The surface this antibody Fv covered lay on two helices and the loop between them, in a 14-3-3 protein beta/alpha-1-like from Ruditapes philippinarum. It mixed hydrophobic side chains with acidic ones and a few basic neighbours.

Target sequence: MVVFILANNLIANASDIESKVLFLTMSGESNRHIAEIEDENKMETIELARVSYANAFDIARTALSGLNLIRLELALSYSMFYHDIMNDIDRAIEIASSELYCAIAEELDGTEYVTNDAFFQLMRVLKDKIDLWTEENDVDSR

Starting heavy and light chains: VH: EVQLVQSGPELKKPGASVKVSCKASGYTLTNQIINWVRQAPGQGLEWMGWIAAAIDGKTYADDFKGRFVFSLDTSVSTAYLQISSLKAEDTAVYYCERRNRDDNWGQGTLVTVSS VL: DIQVTQSPSSLSASVGDRVTITCITSTDVKHRLNWYQQKPGKVPKLLISGATILQPGVPSRFSGSGSGTDFTLTISSLQPEDVATYYCLQIYGLILTFGQGTKVEIK

Backbone model:
Amino acid sequence: MVVFILANNLIANASDIESKVLFLTMSGESNRHIAEIEDENKMETIELARVSYANAFDIARTALSGLNLIRLELALSYSMFYHDIMNDIDRAIEIASSELYCAIAEELDGTEYVTNDAFFQLMRVLKDKIDLWTEENDVDSR
Amino acid sequence: EVQLVQSGPELKKPGASVKVSCKASGYTLTNQIINWVRQAPGQGLEWMGWIAAAIDGKTYADDFKGRFVFSLDTSVSTAYLQISSLKAEDTAVYYCERRNRDDNWGQGTLVTVSS
Amino acid sequence: DIQVTQSPSSLSASVGDRVTITCITSTDVKHRLNWYQQKPGKVPKLLISGATILQPGVPSRFSGSGSGTDFTLTISSLQPEDVATYYCLQIYGLILTFGQGTKVEIK
């Protein structure tokens, strides 16, 4: 519940789009971690995580470039939430793939470019997750 | 300051293979996307596809799926285009290109396929 | 794949004339279209990115306009050094497509 109170107060006072997305991502992550160890309010805590992630994702896709590091960090955290907590491999792959290939398309555009090595390392992490989850999905569907 | 330097012209017989190199000078290819573009004599530009080291990924335009293979060797900052089972219609200038703010093209490599 | 239709295929104009080249895409590509110039015997050079953004060192007589499916490159006053073939390139998504080119000559 502390994370919920912090999320509401920080969102209300956010001064820019990046801060809002970052905070909502952190709220999703915190609620996900609480849900992993909590028994009695687990489903409610999972729903809080889902709502926080969904709101972050809507804002990020609307207002941030596909080359924005905070947006790509959200893509990883949100896709992992669907894989690890929601047990929805198809949705996890969809989120990660959509965001990774949006980033590649904007890099190919050339109007904005990235010099931060962390961004490219994160792209590799997303690619590796997509490949792993695709292989998992194929085995399961046989 | 930053250059893409391609290997020299190639004269090949039908059925042979060729490997065109594209060496980056002044930077590494680890965080770059390299495009390949073909131009047959007297014809327009054709985008062939791209390769990206960062994600170990590549994409080919439909007409270039099969005999055309992109690769990278980041240890020597070099991209490669390999064409197998060469045909007369493969005669063209092949460009490598890094599209970013600076828009950087290699000088082109003429591949001629003739009996 | 997104189709790109560039027109005209060639044109001949006098020094000082306004020249207009068009590209039409089969689907909405937003502003993701570039214009290139290729002078005889030279490598292509980027003139306009994102449909309208003039690249450094490109003369101000060059301009780009349009969005969605209809795009235009304009040379407000054609100069002898503008003799070249001009290409548009759609850059929406992961598969890119060149227009067939427009050869511009002085007559």
């Amino acid at each position: 519940m502390v994370v919920f109170i912090l999320a509401n107060n920080l969102i209300a006072n956010a001064s820019d789009i990046e801060s809002k997305v970052l905070f909502l991502t952190m709220s999703g992550e915190s609620n996900r971690h609480i849900a992993e160890i909590e028994d009695e309010n687990k489903m409610e805590t999972i729903e809080l995580a889902r709502v926080s992630y969904a709101n972050a994702f809507d804002i990020a896709r609307t207002a941030l470039s596909g080359l924005n590091l905070i947006r790509l960090e959200l893509a990883l955290s949100y896709s992992m939430f669907y894989h690890d907590i929601m047990n929805d491999i198809d949705r996890a792959i969809e989120i990660a793939s959509s965001e990774l290939y949006c980033a590649i398309a904007e890099e190919l555009d050339g109007t904005e470019y990235v010099t931060n090595d962390a961004f490219f390392q994160l792209m590799r992490v997303l690619k590796d997750k997509i490949d792993l989850w695709t292989e998992e999905n194929d085995v399961d569907s046989r | 300051e930053v250059q893409l330097v391609q290997s020299g012209p190639e004269l090949k017989k039908p059925g042979a293979s060729v490997k065109v190199s594209c060496k980056a000078s002044g930077y590494t290819l680890t965080n770059q996307i390299i495009n390949w573009v073909r131009q047959a004599p007297g014809q327009g530009l054709e985008w062939m596809g791209w390769i990206a080291a960062a994600i170990d990924g590549k994409t080919y335009a439909d007409d270039f799926k099969g005999r055309f293979v992109f690769s990278l060797d980041t240890s020597v900052s070099t991209a490669y285009l390999q064409i197998s089972s060469l045909k007369a219609e493969d005669t063209a200038v092949y460009y490598c290109e890094r599209r970013n703010r600076d828009d950087n093209w290699g000088q082109g490599t003429l591949v001629t396929v003739s009996s | 794949d997104i189709q790109v239709t560039q027109s005209p295929s060639s044109l001949s104009a006098s020094v000082g004339d306004r020249v207009t080249i068009t590209c039409i895409t089969s689907t909405d590509v937003k502003h993701r279209l570039n214009w290139y110039q290729q002078k005889p015997g030279k490598v292509p050079k980027l003139l306009i990115s994102g449909a309208t953004i003039l690249q450094p060192g490109v003369p101000s007589r060059f301009s780009g306009s349009g969005s969605g499916t209809d795009f235009t490159l304009t040379i407000s006053s054609l100069q002898p050094e503008d003799v070249a073939t001009y290409y548009c390139l759609q850059i929406y998504g992961l598969i890119l497509t060149f227009g067939q080119g427009t050869k511009v000559e002085i007559k």

Every structure and outcome here came from computation, and none was measured. Numbering runs sequentially along each chain. Antibody residues are marked heavy or light, and all others belong to the target.

The first trial made light R32K, replacing an arginine that formed salt bridges with Glu106 and Asp109. In this mutant, predicted binding was enhanced, and it became the running best. The lysine gave up Glu106 but packed against Asp109 and kept that salt bridge, suggesting that pairing with both acids was unnecessary.

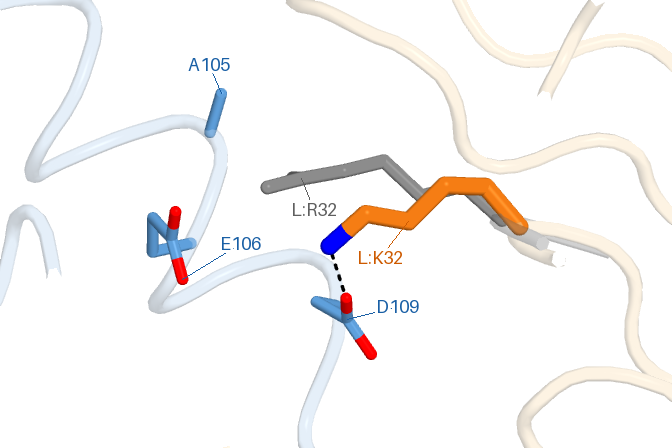
Light R32K near Ala105, Glu106 and Asp109, with the old side chain gray, the new one orange and target residues blue. Each close-up shows one of several predicted models, with close polar atoms joined by dashes; a bond that most other predictions lack is treated as absent in the text.

Light I91Y replaced an isoleucine resting on Asp109. Applied to the running best, it disfavored binding in the prediction. The tyrosine still touched Asp109, but light Lys32 lost its packing there and heavy Ile33 lost Ile104. The larger ring may have displaced the surrounding interface.

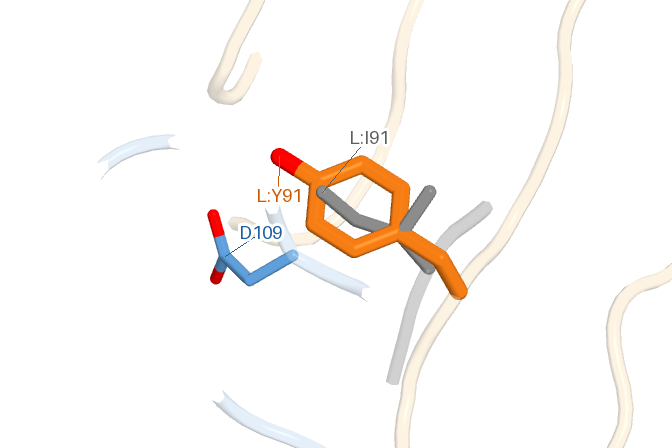
Light I91Y beside Asp109.

Next came heavy R101P with light K32L. The arginine shared a backbone hydrogen bond with Gly110, while the lysine paired with Asp109. Carrying both substitutions, the binder formed a stronger predicted interaction and became the running best. The proline lay against Tyr113, and the leucine against Ala105 and Asp109. Heavy Asn100 gained hydrogen bonds to Glu107, and light His31 bonded to Glu106, although some packing elsewhere was lost. The salt bridge seemed dispensable, but neither substitution could be credited alone.

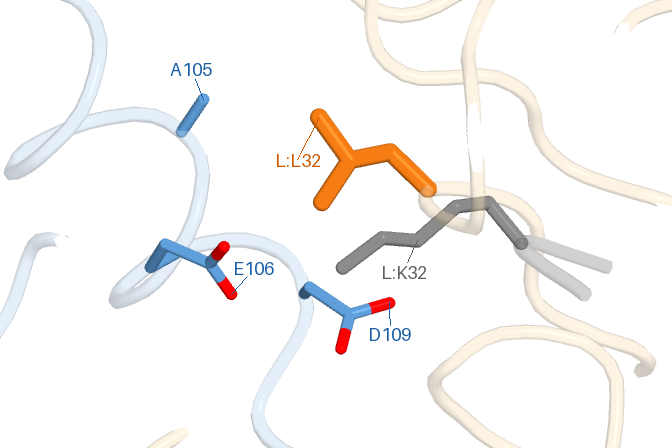
Light K32L near Ala105, Glu106 and Asp109.

Light L32F and light I91F changed two residues that touched Ala105 and Asp109, the isoleucine also reaching Leu108. Following these substitutions, the target was predicted to be bound far worse than by the running best. The antibody could not be placed reliably, so crowding by the two rings was only a plausible guess.

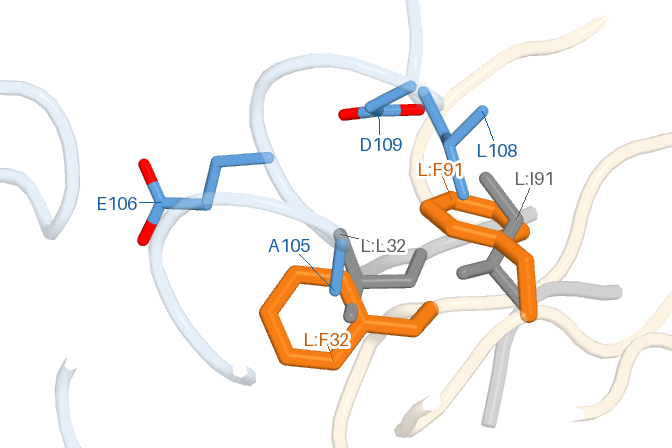
Light I91F and light L32F near Ala105, Glu106, Leu108 and Asp109.

Heavy I33Y was paired with light S49N. The isoleucine sat on Glu107 and Leu108, while the framework serine touched Asp109 and hydrogen-bonded to Thr111. Introducing the pair gave looser predicted binding. The tyrosine added Ile104 and a bond to Glu107, and the asparagine bonded to Thr111 and the backbone of Asp109 and Gly110. However, heavy Asn31 lost its bond to Asp117 and light Gly50 its bond to Thr111, perhaps outweighing those gains.

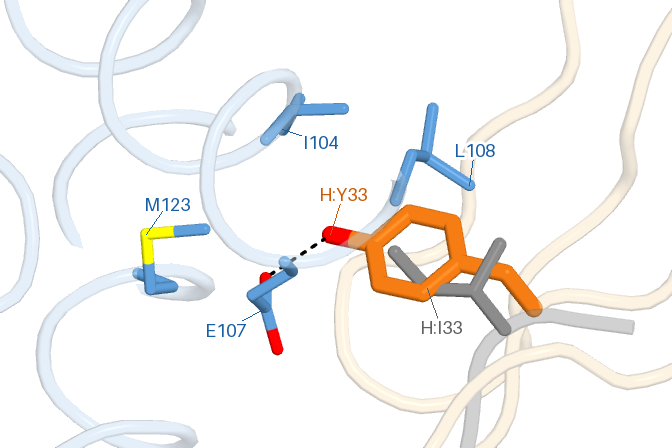
Heavy I33Y near Ile104, Glu107, Leu108 and Met123.

Heavy N31V and light L96I replaced an asparagine that bonded to Asp117 and touched Phe120, and a leucine that grazed Leu108. Together they weakened modelled binding. The valine kept Phe120 and the isoleucine settled onto Leu108. Valine's side chain cannot hydrogen-bond, so losing Asp117 was a likely cost, though it was not tested separately.

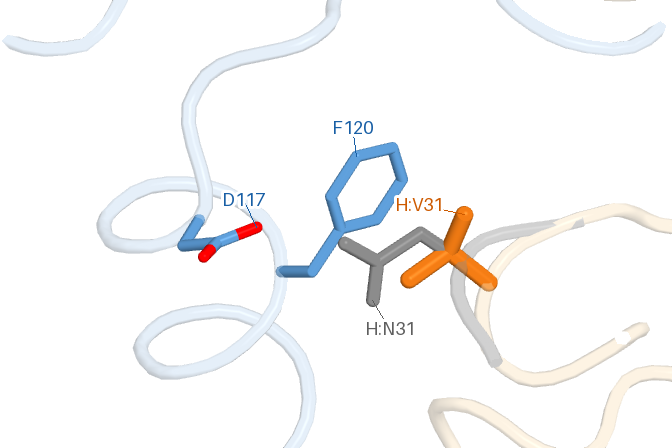
Heavy N31V beside Asp117 and Phe120.

Heavy I55Y altered a CDR-H2 residue lying against Ile104, Met123 and Arg124. Predicted binding was roughly preserved in this mutant, and the running best stood. The tyrosine kept those contacts and bonded to Glu107, and heavy Asp56 gained a salt bridge with Arg124. Heavy Asn100 lost its bond to the Glu107 side chain, so the changes may have cancelled out.

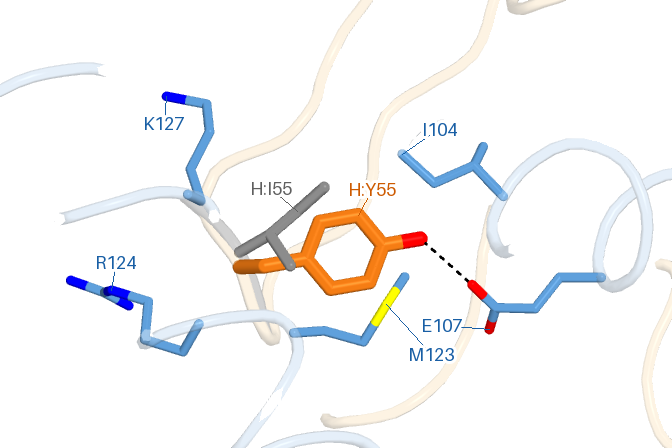
Heavy I55Y among Ile104, Glu107, Met123, Arg124 and Lys127.

Another trial combined heavy R99Y with light L32N. The arginine lay along Leu108, Asp109 and Gly110, bonding to the backbone of the first two, and the leucine touched Ala105 and Asp109. Applied to the running best, the pair strongly disfavored predicted binding. No dependable arrangement emerged, so contacts could not explain the drop.

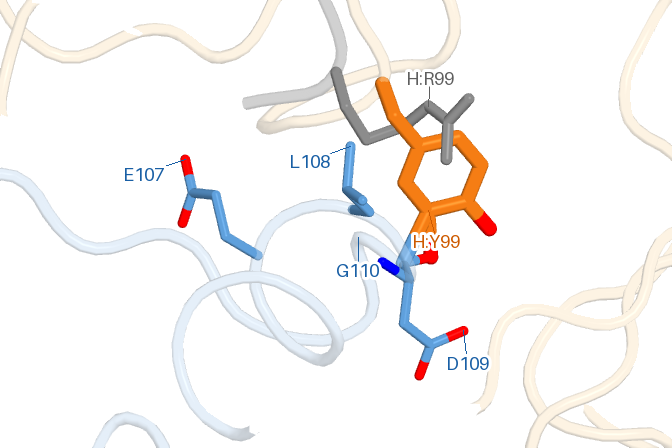
Heavy R99Y near Glu107, Leu108, Asp109 and Gly110.

Light L96Y changed the CDR-L3 leucine that only brushed Leu108. Carrying it, the binder formed a far weaker predicted interaction than the running best, with no trustworthy bound structure. The position may have lacked room for a ring, since a faint target contact need not mean empty space.

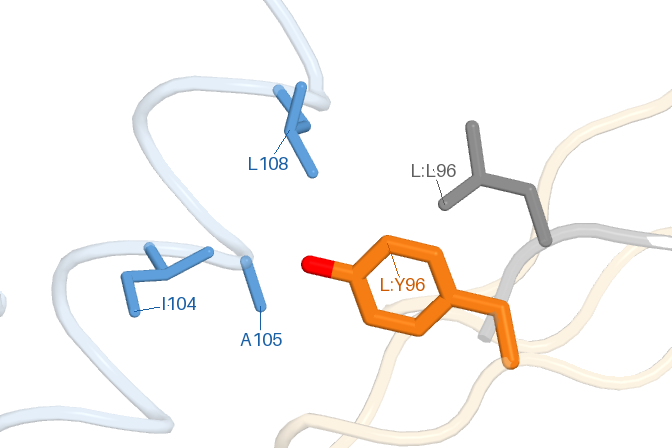
Light L96Y near Ile104, Ala105 and Leu108.

Light L33G and light S49D replaced a leucine just within reach of Asp109 and the serine touching Asp109 and Thr111. Following this change, the target was expected to be bound far worse. The glycine made no lasting contact, while the aspartate bonded to the Thr111 backbone but brought negative charge close to Asp109. Light Asn34 lost a bond to Asp109, and light His31 its bond to Glu106. Repulsion, a loosened CDR-L1 or both could have been responsible.

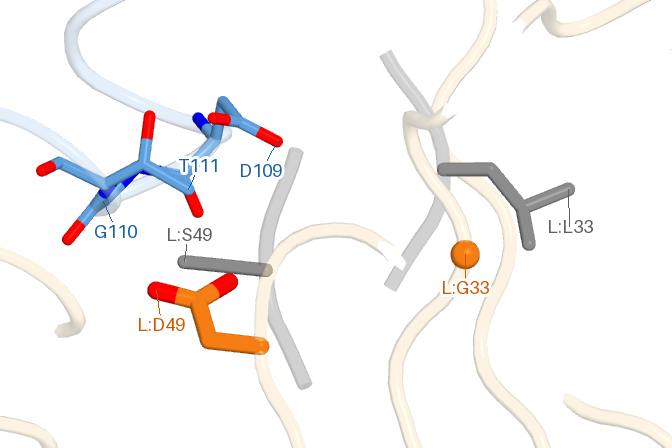
Light S49D and light L33G near Asp109, Gly110 and Thr111.

Heavy A54R and light S49V replaced an alanine resting on Phe120 and the same serine, bonded to Thr111. Introducing them gave much looser computed binding, and the complex could not be modelled with confidence. Arginine's bulk or the missing hydroxyl might have been the cause.

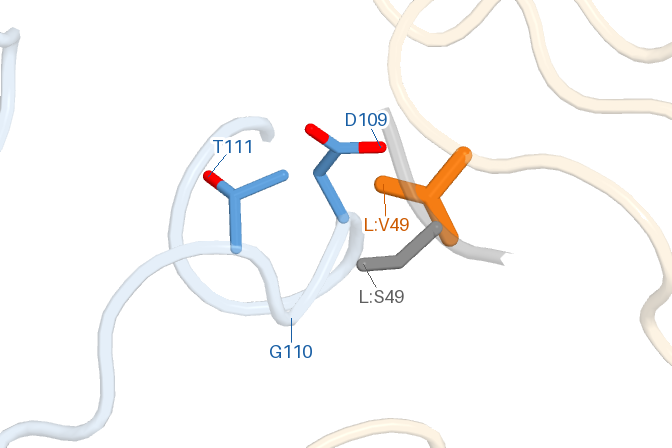
Light S49V near Asp109, Gly110 and Thr111.

Heavy N100T changed a CDR-H3 asparagine that touched Tyr113 and bonded to both the backbone and side chain of Glu107. It greatly weakened predicted binding. The threonine made neither bond and scarcely reached Tyr113, and light Asn34 lost a bond to Asp109. The shorter, branched side chain probably could not reproduce the amide's geometry.

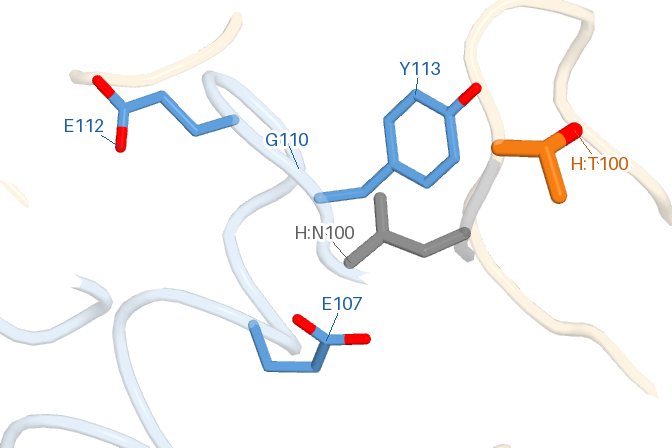
Heavy N100T near Glu107, Gly110, Glu112 and Tyr113.

Light L94F replaced a leucine lying on Tyr101 and Ile104. The mutant's predicted binding was about the same, and it was not carried forward. The phenylalanine kept only Tyr101, while light Leu96 packed against Leu108, possibly an even trade.

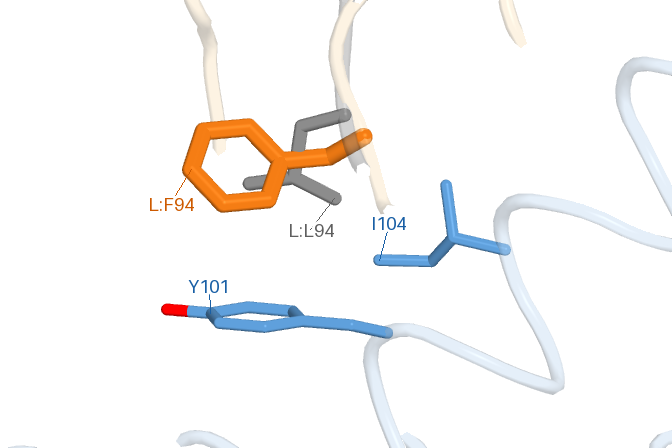
Light L94F beside Tyr101 and Ile104.

Heavy R99K came with light Q55R. The arginine bonded to the backbone of Leu108 and Asp109, whereas the CDR-L2 glutamine had no consistent target contact. Applied to the running best, the pair favored predicted binding, and both were kept. The lysine lay along Leu108, Asp109 and Gly110, retaining only the Leu108 bond, and light Arg55 bonded to the Gly110 backbone. Extra positive charge near this acidic stretch may have helped, though the two contributions were not separated.

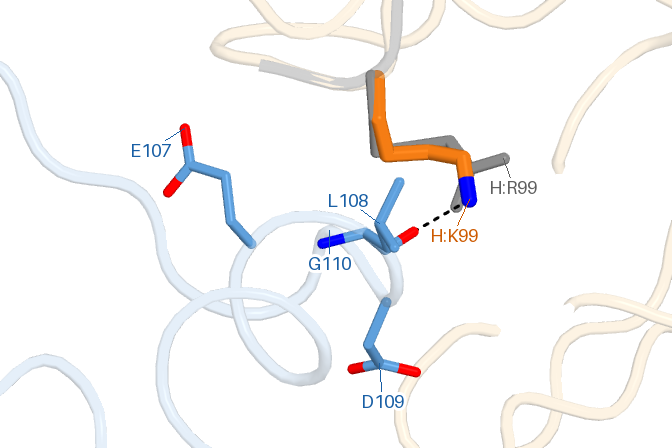
Heavy R99K near Glu107, Leu108, Asp109 and Gly110.

That design was the best overall, differing from the start by heavy R99K, heavy R101P, light R32L and light Q55R. Its interface was modelled with confidence, and its predicted binding was far better than the starting design's.

Final sequences: VH: EVQLVQSGPELKKPGASVKVSCKASGYTLTNQIINWVRQAPGQGLEWMGWIAAAIDGKTYADDFKGRFVFSLDTSVSTAYLQISSLKAEDTAVYYCERKNPDDNWGQGTLVTVSS VL: DIQVTQSPSSLSASVGDRVTITCITSTDVKHLLNWYQQKPGKVPKLLISGATILRPGVPSRFSGSGSGTDFTLTISSLQPEDVATYYCLQIYGLILTFGQGTKVEIK

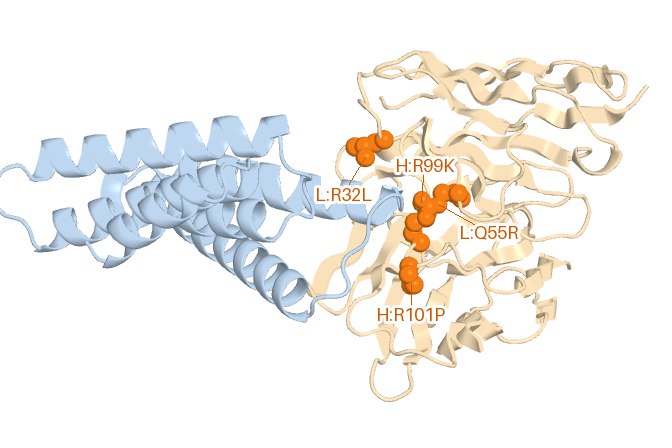
The whole final complex, with the target pale blue, the binder pale orange and side chains that differ from the start as orange spheres.

The predictions favored a binder that surrounded the target from Ile104 to Tyr113 with hydrophobic packing and well-placed hydrogen bonds. Aliphatic side chains at light Leu32, light Ile91, light Leu96 and heavy Ile33 covered the helix alongside heavy Trp50, while heavy Pro101 met Tyr113. Among polar contacts, the amide of heavy Asn100 at Glu107 had the clearest support. Paired substitutions also pointed to an amide at heavy 31, a small hydroxyl at light 49, and long, positive side chains at heavy 99 and light 55 to reach the target's backbone.

The predictions argued against aromatic rings at light 91 and light 96 and, less directly, against negative charge beside Asp109 or glycine at light 33. Rings were tolerated at heavy 55 and light 94, but brought no predicted gain.